A methionine in a loop of the target was a focal point of this binding site, with several residues of the starting binder gathered around it. The target was a transcription factor zinc-finger domain-containing protein from a Deltaproteobacteria bacterium, possibly just one domain of it, and the binder was a nanobody. All structures, and all verdicts on whether binding rose, fell or held, were computed rather than measured.

Target sequence: MTNRETLEVLRKLGPEKVLDGMELCPSCDSLSPCIAMDGETVMHCPVCHDQGMVTVEAADRWRQAMRKLYGMREWPPYPADSR

Starting nanobody: QVQLVESGGGLVQAGGSLRLSCAVSGRTSSIYMDGWFRQAPGKEREFVAGIKSIRSRTYVADSAKGRFTISRDNAKNSVYLQMDSLKPEDTALYYCAALTRLIGGLRDYPKVYDYWGQGTQVTVSS

Folding the sequences together gives this model.
């Protein structure tokens, strides 16, 4: 399966679902780049570099870093409306 | 660096509608997402709805899905929460908040939001 095909399936499966060792980028949900609220500044995802997905290992490292940053004991459940 | 001012709260009968506004000023170039949270007495602050910038996805909590719509006016630097079919359980202090990190998976978690408004009260009577 190509990277593009994998990403398309992961977008349908939703966050935290795994296909071929990959998951949707937990930082941007494959929705980068995007425009900031000023309507003109382009924001790039520093985690997936706008690729939309990362390896499970990279996603786990990122979630662990965010847990430490915000003092969480565990990663909170992904919001239900994110698919 | 970012200021948020909510308005539009008030008293309304069950089944009625309200539109909340959030005027955003300051360093809007740093804002990834705006969210609405609410807090009823004796309860924790909970996510209601969120919106990213232009052509961005909207998110609505299950308790509000089909009833609330979040929208944005870039020209006015404002975010709106249209609340229809209001119920007494929607009674709460409603807050606008701004998220400056690309952390879409934590959008329900108040701690990740960097800037908050003072809140606007919504009271829904039977």
């Amino acid at each position: 399966m190509t990277n593009r095909e994998t990403l398309e399936v992961l977008r349908k499966l939703g966050p935290e679902k795994v296909l071929d060792g990959m998951e949707l980028c937990p930082s941007c949900d494959s929705l980068s780049p995007c425009i900031a609220m000023d309507g003109e500044t382009v924001m790039h995802c520093p985690v997936c570099h706008d690729q939309g997905m990362v390896t499970v290992e990279a996603a786990d490292r990122w979630r662990q870093a965010m847990r430490k940053l915000y003092g969480m004991r565990e990663w909170p459940p992904y919001p239900a409306d994110s698919r | 660096q970012v200021q948020l001012v909510e308005s539009g709260g008030g008293l309304v009968q069950a089944g009625g509608s309200l539109r909340l506004s959030c005027a955003v000023s300051g360093r809007t170039s740093s804002i990834y997402m705006d969210g609405w949270f609410r807090q009823a007495p004796g309860k924790e602050r909970e996510f209601v709805a969120g919106i990213k910038s232009i052509r961005s996805r909207t998110y609505v909590a299950d308790s509000a899905k089909g009833r609330f719509t979040i929208s944005r006016d870039n020209a006015k630097n404002s975010v709106y929460l249209q609340m229809d079919s209001l119920k007494p359980e929607d009674t709460a202090l409603y807050y606008c908040a701004a998220l400056t990190r690309l952390i879409g998976g934590l959008r329900d978690y108040p701690k990740v939001y960097d800037y908050w408004g003072q809140g606007t009260q919504v009271t829904v009577s039977s």

Numbering runs sequentially along each chain, not by an antibody scheme. The methionine was target M37, contacted by the binder's CDR1 and framework. CDR3 reached target S27, a nearby cysteine-rich patch and the helical residues W62 and Y70. Every mutation below was in the binder.

## Candidate 1: R55Y

The predicted effect of R55Y, in CDR2, was neutral for binding. Neither arginine nor tyrosine held a steady contact with the target, which probably explains the indifference. The starting design was retained.

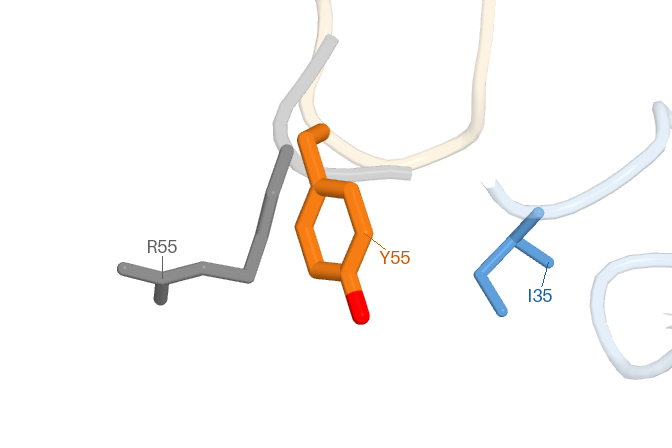
R55Y near target I35, with the old side chain gray, the new one orange and target residues blue. Throughout, dashed lines are the polar contacts of just the one model drawn; the discussion ignores those that don't recur across predictions.

## Candidate 2: R101M

In predicted binding, R101M in CDR3 was a large step backward from the best design so far. Arginine had hydrogen-bonded to target Y70, and the methionine variant gave no reliable pose. Methionine lacks arginine's hydrogen-bond donors, which may have mattered in this otherwise unchanged setting.

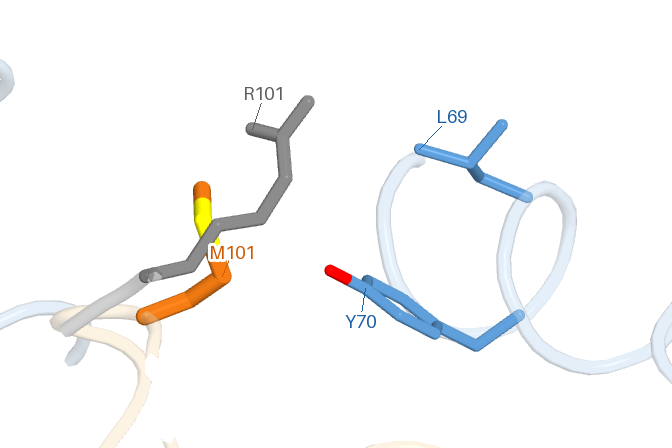
R101M with target L69 and Y70.

## Candidate 3: T28L, R57Y, R101V and K111R

This candidate combined T28L in CDR1, R57Y in CDR2, and R101V and K111R in CDR3. Modelled binding was essentially unaffected, and the set was not kept.

L28 preserved threonine's packing and backbone hydrogen bonds with target M37 and D38. Y57 packed on target L31, giving up arginine's bond to the D81 backbone and its proximity to the like-charged R83. V101 only grazed target Y70, while R111 packed against Y70 and W75 and hydrogen-bonded with R73, where lysine had hardly reached Y70.

The pose also shifted, so gains may have offset losses. The bond from binder R101 was evidently dispensable in this combination.

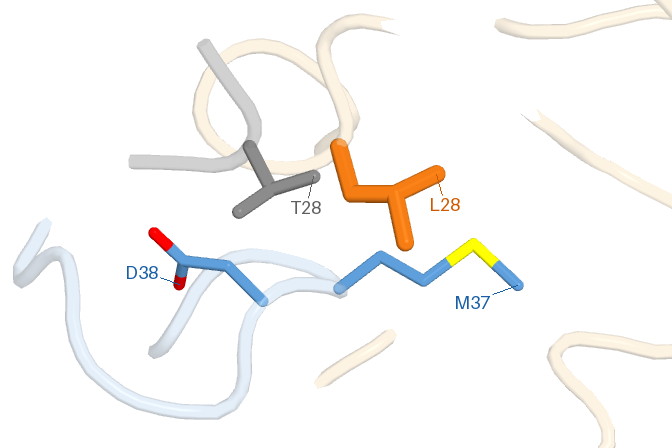
T28L with target M37 and D38.

## Candidate 4: T28Y

The computed effect of T28Y, in CDR1, was unfavorable for binding. Threonine had lain against target M37 and D38, bonded backbone to backbone, but the tyrosine variant could not be placed with confidence. Since leucine had preserved those contacts in candidate 3, the aromatic ring may have been too bulky for this close approach.

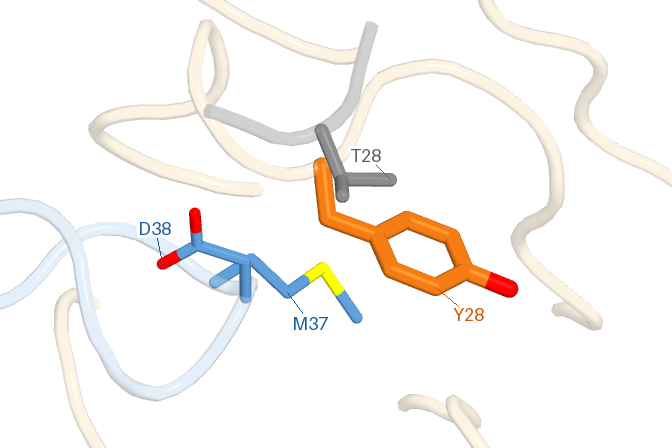
T28Y with target M37 and D38.

## Candidate 5: S29L

Relative to the best design so far, S29L in CDR1 was a major setback for predicted binding. Serine had packed against target D38 and T41, and with leucine no dependable pose emerged. A larger, nonpolar side chain probably fitted poorly beside these polar residues.

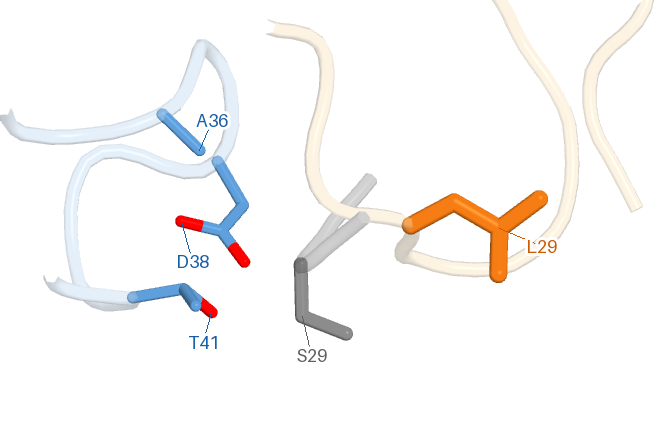
S29L with target A36, D38 and T41.

## Candidate 6: Y32K

With Y32K, also in CDR1, modelled binding was greatly diminished. The tyrosine had rested on target C34 and M43, whereas the lysine variant's placement was uncertain. Sulfur-containing side chains make good partners for aromatic rings, and a flexible, charged lysine was probably a poor substitute.

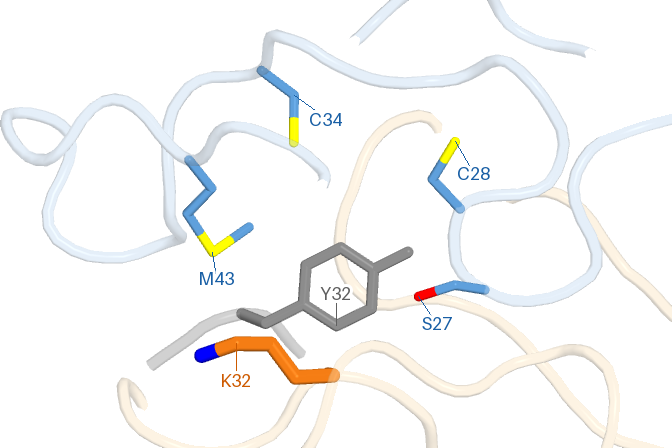
Y32K with target S27, C28, C34 and M43.

## Candidate 7: R107K

The predicted effect of R107K, in CDR3, was strongly unfavorable. Arginine had packed on target P79 and hydrogen-bonded to S82, while lysine yielded no trustworthy pose. The positive charge was conserved, so arginine's reach or its flat guanidinium group may have been what counted.

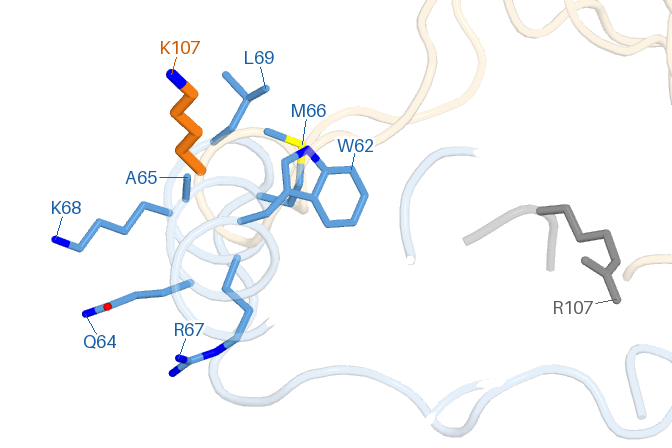
R107K, with the variant laid onto the earlier design's pose and target W62 and Q64 through L69 drawn.

## Candidate 8: I54L

In computed binding, I54L in CDR2 was neither a clear gain nor a clear loss. Both side chains packed on target I35, suggesting that this contact did not depend on where the chain branched. Isoleucine stayed.

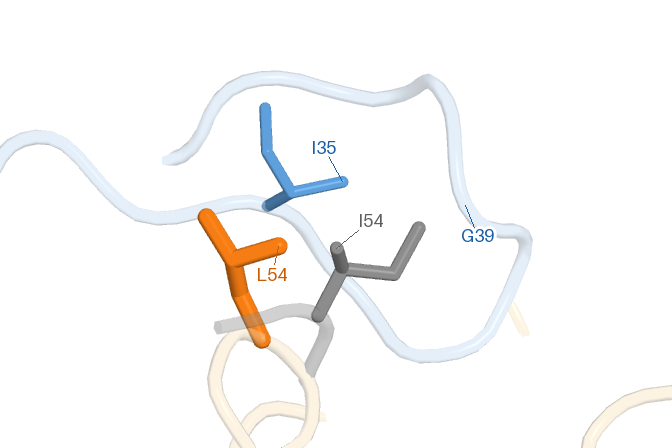
I54L with target I35 and G39.

## Candidate 9: L106I

The reverse swap, L106I in CDR3, left predicted binding about the same. Isoleucine covered target M72, W75 and P76 as leucine had, although binder R107 lost its packing on target P79. This hydrophobic patch seemed to accept either shape, and leucine stayed.

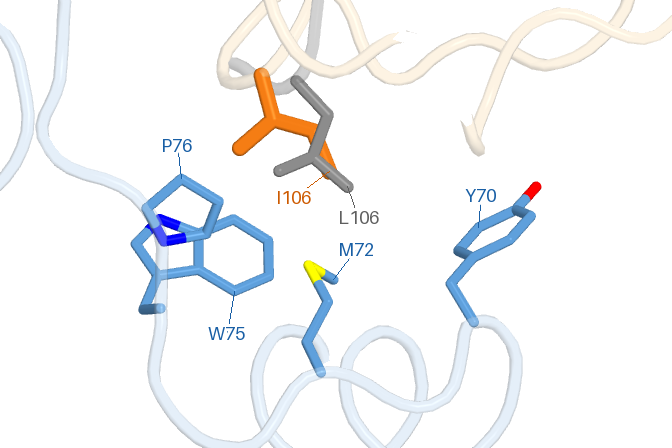
L106I with target Y70, M72, W75 and P76.

## Candidate 10: Y109N

The modelled effect of Y109N, in CDR3, was unfavorable for binding. Tyrosine had packed on target M72, but the shorter, polar asparagine only brushed M72 and Y70. Binder I103 also came away from target W62 and Y70, and new packing by binder L106 and K111 apparently did not compensate. The ring may have helped seat the loop.

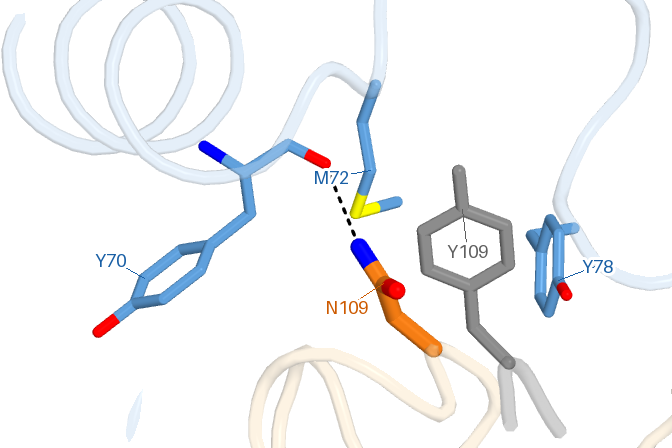
Y109N with target Y70, M72 and Y78.

## Candidate 11: G104N

In predicted binding, G104N in CDR3 was an improvement, and it became the best design so far. Asparagine kept glycine's backbone hydrogen bond with target S27 and added a bond to D29, while binder L102 gained packing on target C34. An amide is a natural donor to a carboxylate, so the gain plausibly came from adding a polar contact without disturbing the backbone pairing.

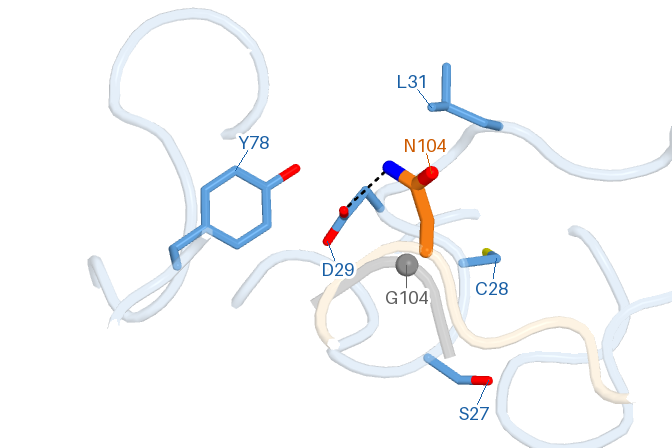
G104N with target S27, C28, D29, L31 and Y78.

## Candidate 12: L102G

When L102G was made in CDR3 of the G104N design, computed binding fell sharply. Glycine kept the backbone hydrogen bond to target S27 but lost leucine's packing on C28, C34, M43 and C45. Covering this sulfur-rich patch thus appeared to be a main source of predicted affinity, although glycine may also have loosened the loop.

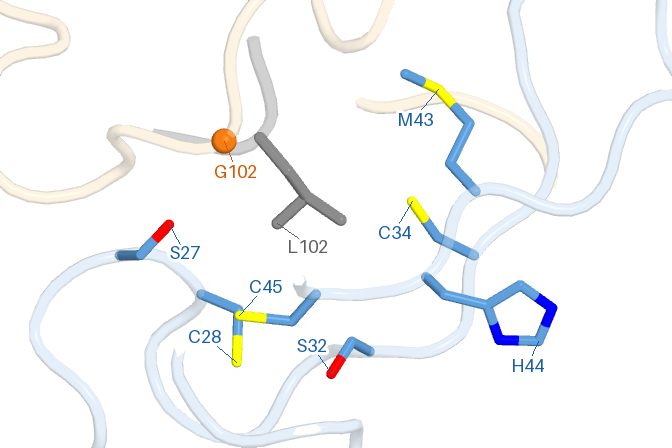
L102G with target S27, C28, C34, M43 and C45.

## Candidate 13: S30F

The predicted effect of S30F, in CDR1, was severely unfavorable. Serine had made only glancing contact with target M43, and the phenylalanine variant had no convincing pose. That slight contact does not explain the loss, though the ring may have lacked room or distorted the loop.

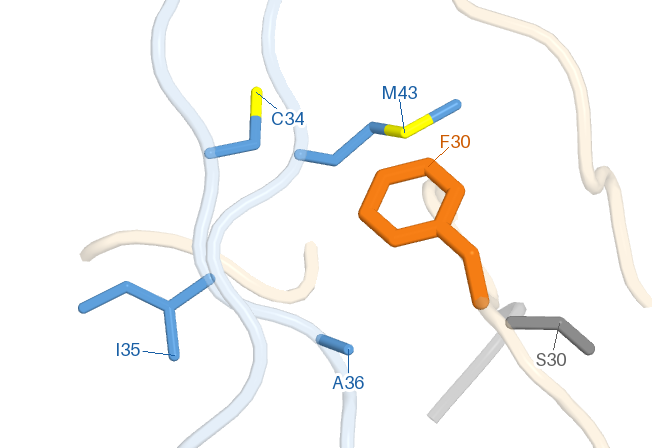
S30F with target C34, I35, A36 and M43.

## Candidate 14: S53R

In modelled binding, S53R in CDR2 fell far behind the best design so far. Serine had sat lightly against target I35, A36 and M37, and the arginine variant could not be reliably positioned. A long, charged side chain was probably hard to accommodate against this nonpolar stretch.

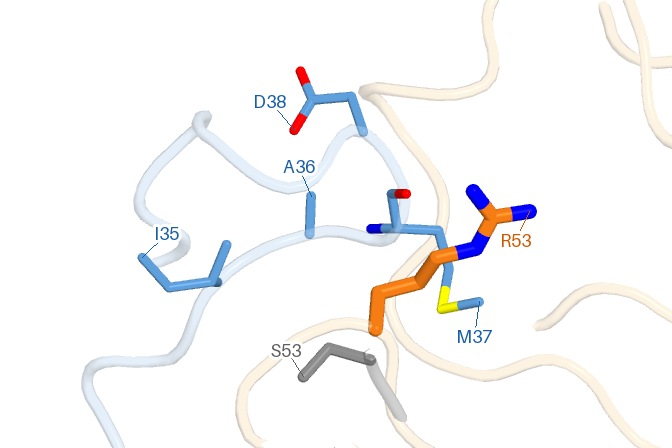
S53R, with the variant laid onto the earlier design's pose, beside target I35, A36, M37 and D38.

## Candidate 15: G105A

With G105A in CDR3, predicted binding was enhanced, and the mutation was carried forward alongside G104N. Glycine had only skimmed target S27, D29, Y78 and P79, whereas alanine packed on Y78, though binder L102 lost its contact with target C34. The added methyl group may have filled a small gap or steadied the loop.

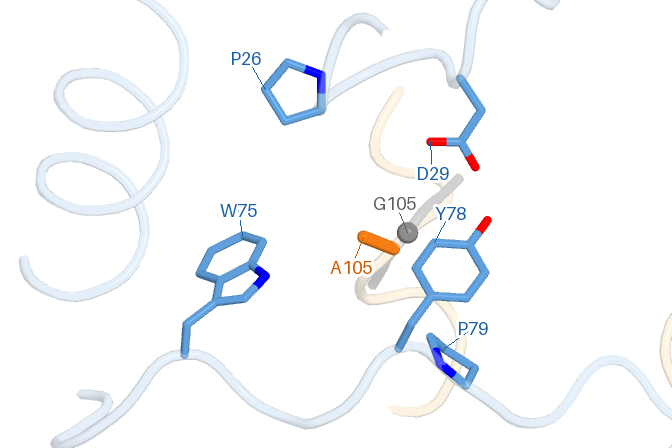
G105A with target P26, D29, W75, Y78 and P79.

## Candidate 16: K52R, I54S, R55Y and D108Y

The joint effect of K52R, I54S and R55Y in CDR2 and D108Y in CDR3 was favorable for predicted binding, and all were carried forward.

K52 had scarcely reached target L31 and M37, but R52 hydrogen-bonded to the backbone of C28 and L31. Binder positions 54 and 55 had lacked steady contacts in the preceding design. Now S54 packed on target I35 and bonded to its backbone, while Y55 lay across L31, S32 and P33, bonding to the backbone of the latter two. Y108 packed on target Y78, replacing aspartate's contact with P79. Elsewhere, binder V24 and T28 regained contact with target M37, and binder R57 lost a salt bridge with target D81.

CDR2 seemed better matched to the target's exposed backbone, but no single mutation could be credited. R55Y alone had been neutral in the starting design, so any contribution from it probably depended on context.

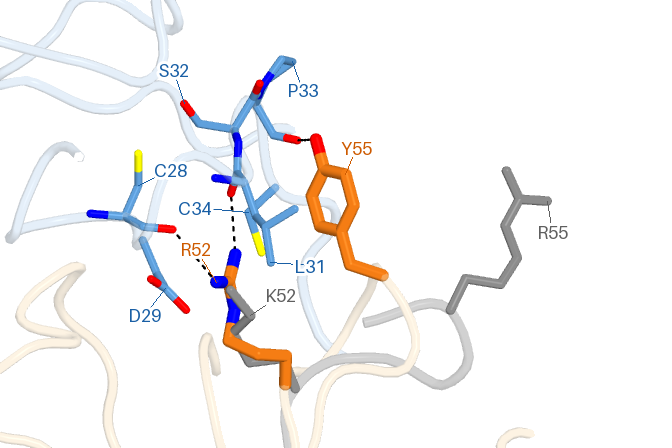
R55Y and K52R, with the old binder laid onto the new pose, beside target C28, D29, L31, S32, P33 and C34.

## The resulting design

Candidate 16 was the overall best, carrying K52R, I54S, R55Y, G104N, G105A and D108Y. Its predicted binding was far better than that of the starting nanobody, and its interface was modelled with confidence.

Final nanobody: QVQLVESGGGLVQAGGSLRLSCAVSGRTSSIYMDGWFRQAPGKEREFVAGIRSSYSRTYVADSAKGRFTISRDNAKNSVYLQMDSLKPEDTALYYCAALTRLINALRYYPKVYDYWGQGTQVTVSS

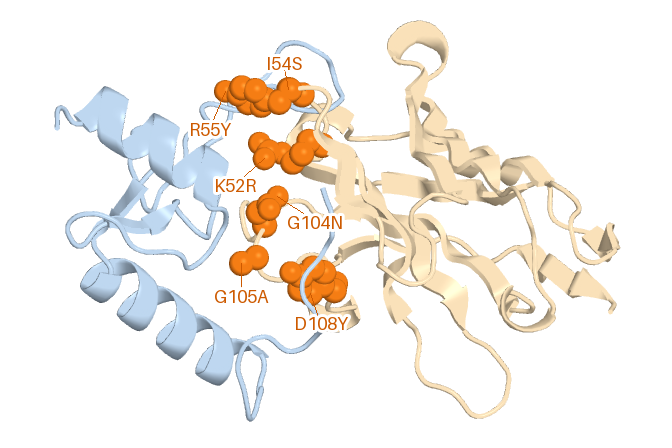
The final complex, with the target pale blue, the binder pale orange and side chains that differ from the start as orange spheres.

## What this target wants

The predictions favored a CDR3 that paired its backbone with target S27 and covered the surrounding hydrophobic surfaces. That meant leucine at binder 102 against target M43 and C45, isoleucine at 103 against W62, M66 and Y70, leucine or isoleucine at 106 against M72 and W75, and tyrosine at 109 against M72. Asparagine at binder 104, beside target D29, and alanine at 105 each outperformed glycine. Arginine was preferred to methionine at binder 101 and to lysine at 107, where it ultimately formed a salt bridge with target D81.

In CDR1, the predictions favored backbone pairing with target M37 through binder 28 and 31, small residues at 29 and 30, and an aromatic ring at 32 against target C34 and M43. In CDR2, they favored serine at 53 and side chains able to hydrogen-bond to the target backbone between C28 and I35, although R52, S54 and Y55 were supported only as a group with Y108.

They argued against an aromatic ring at binder 28, bulk at 29, 30 or 53, and trading the packing side chains at 32, 102 or 109 for charged, tiny or short polar ones.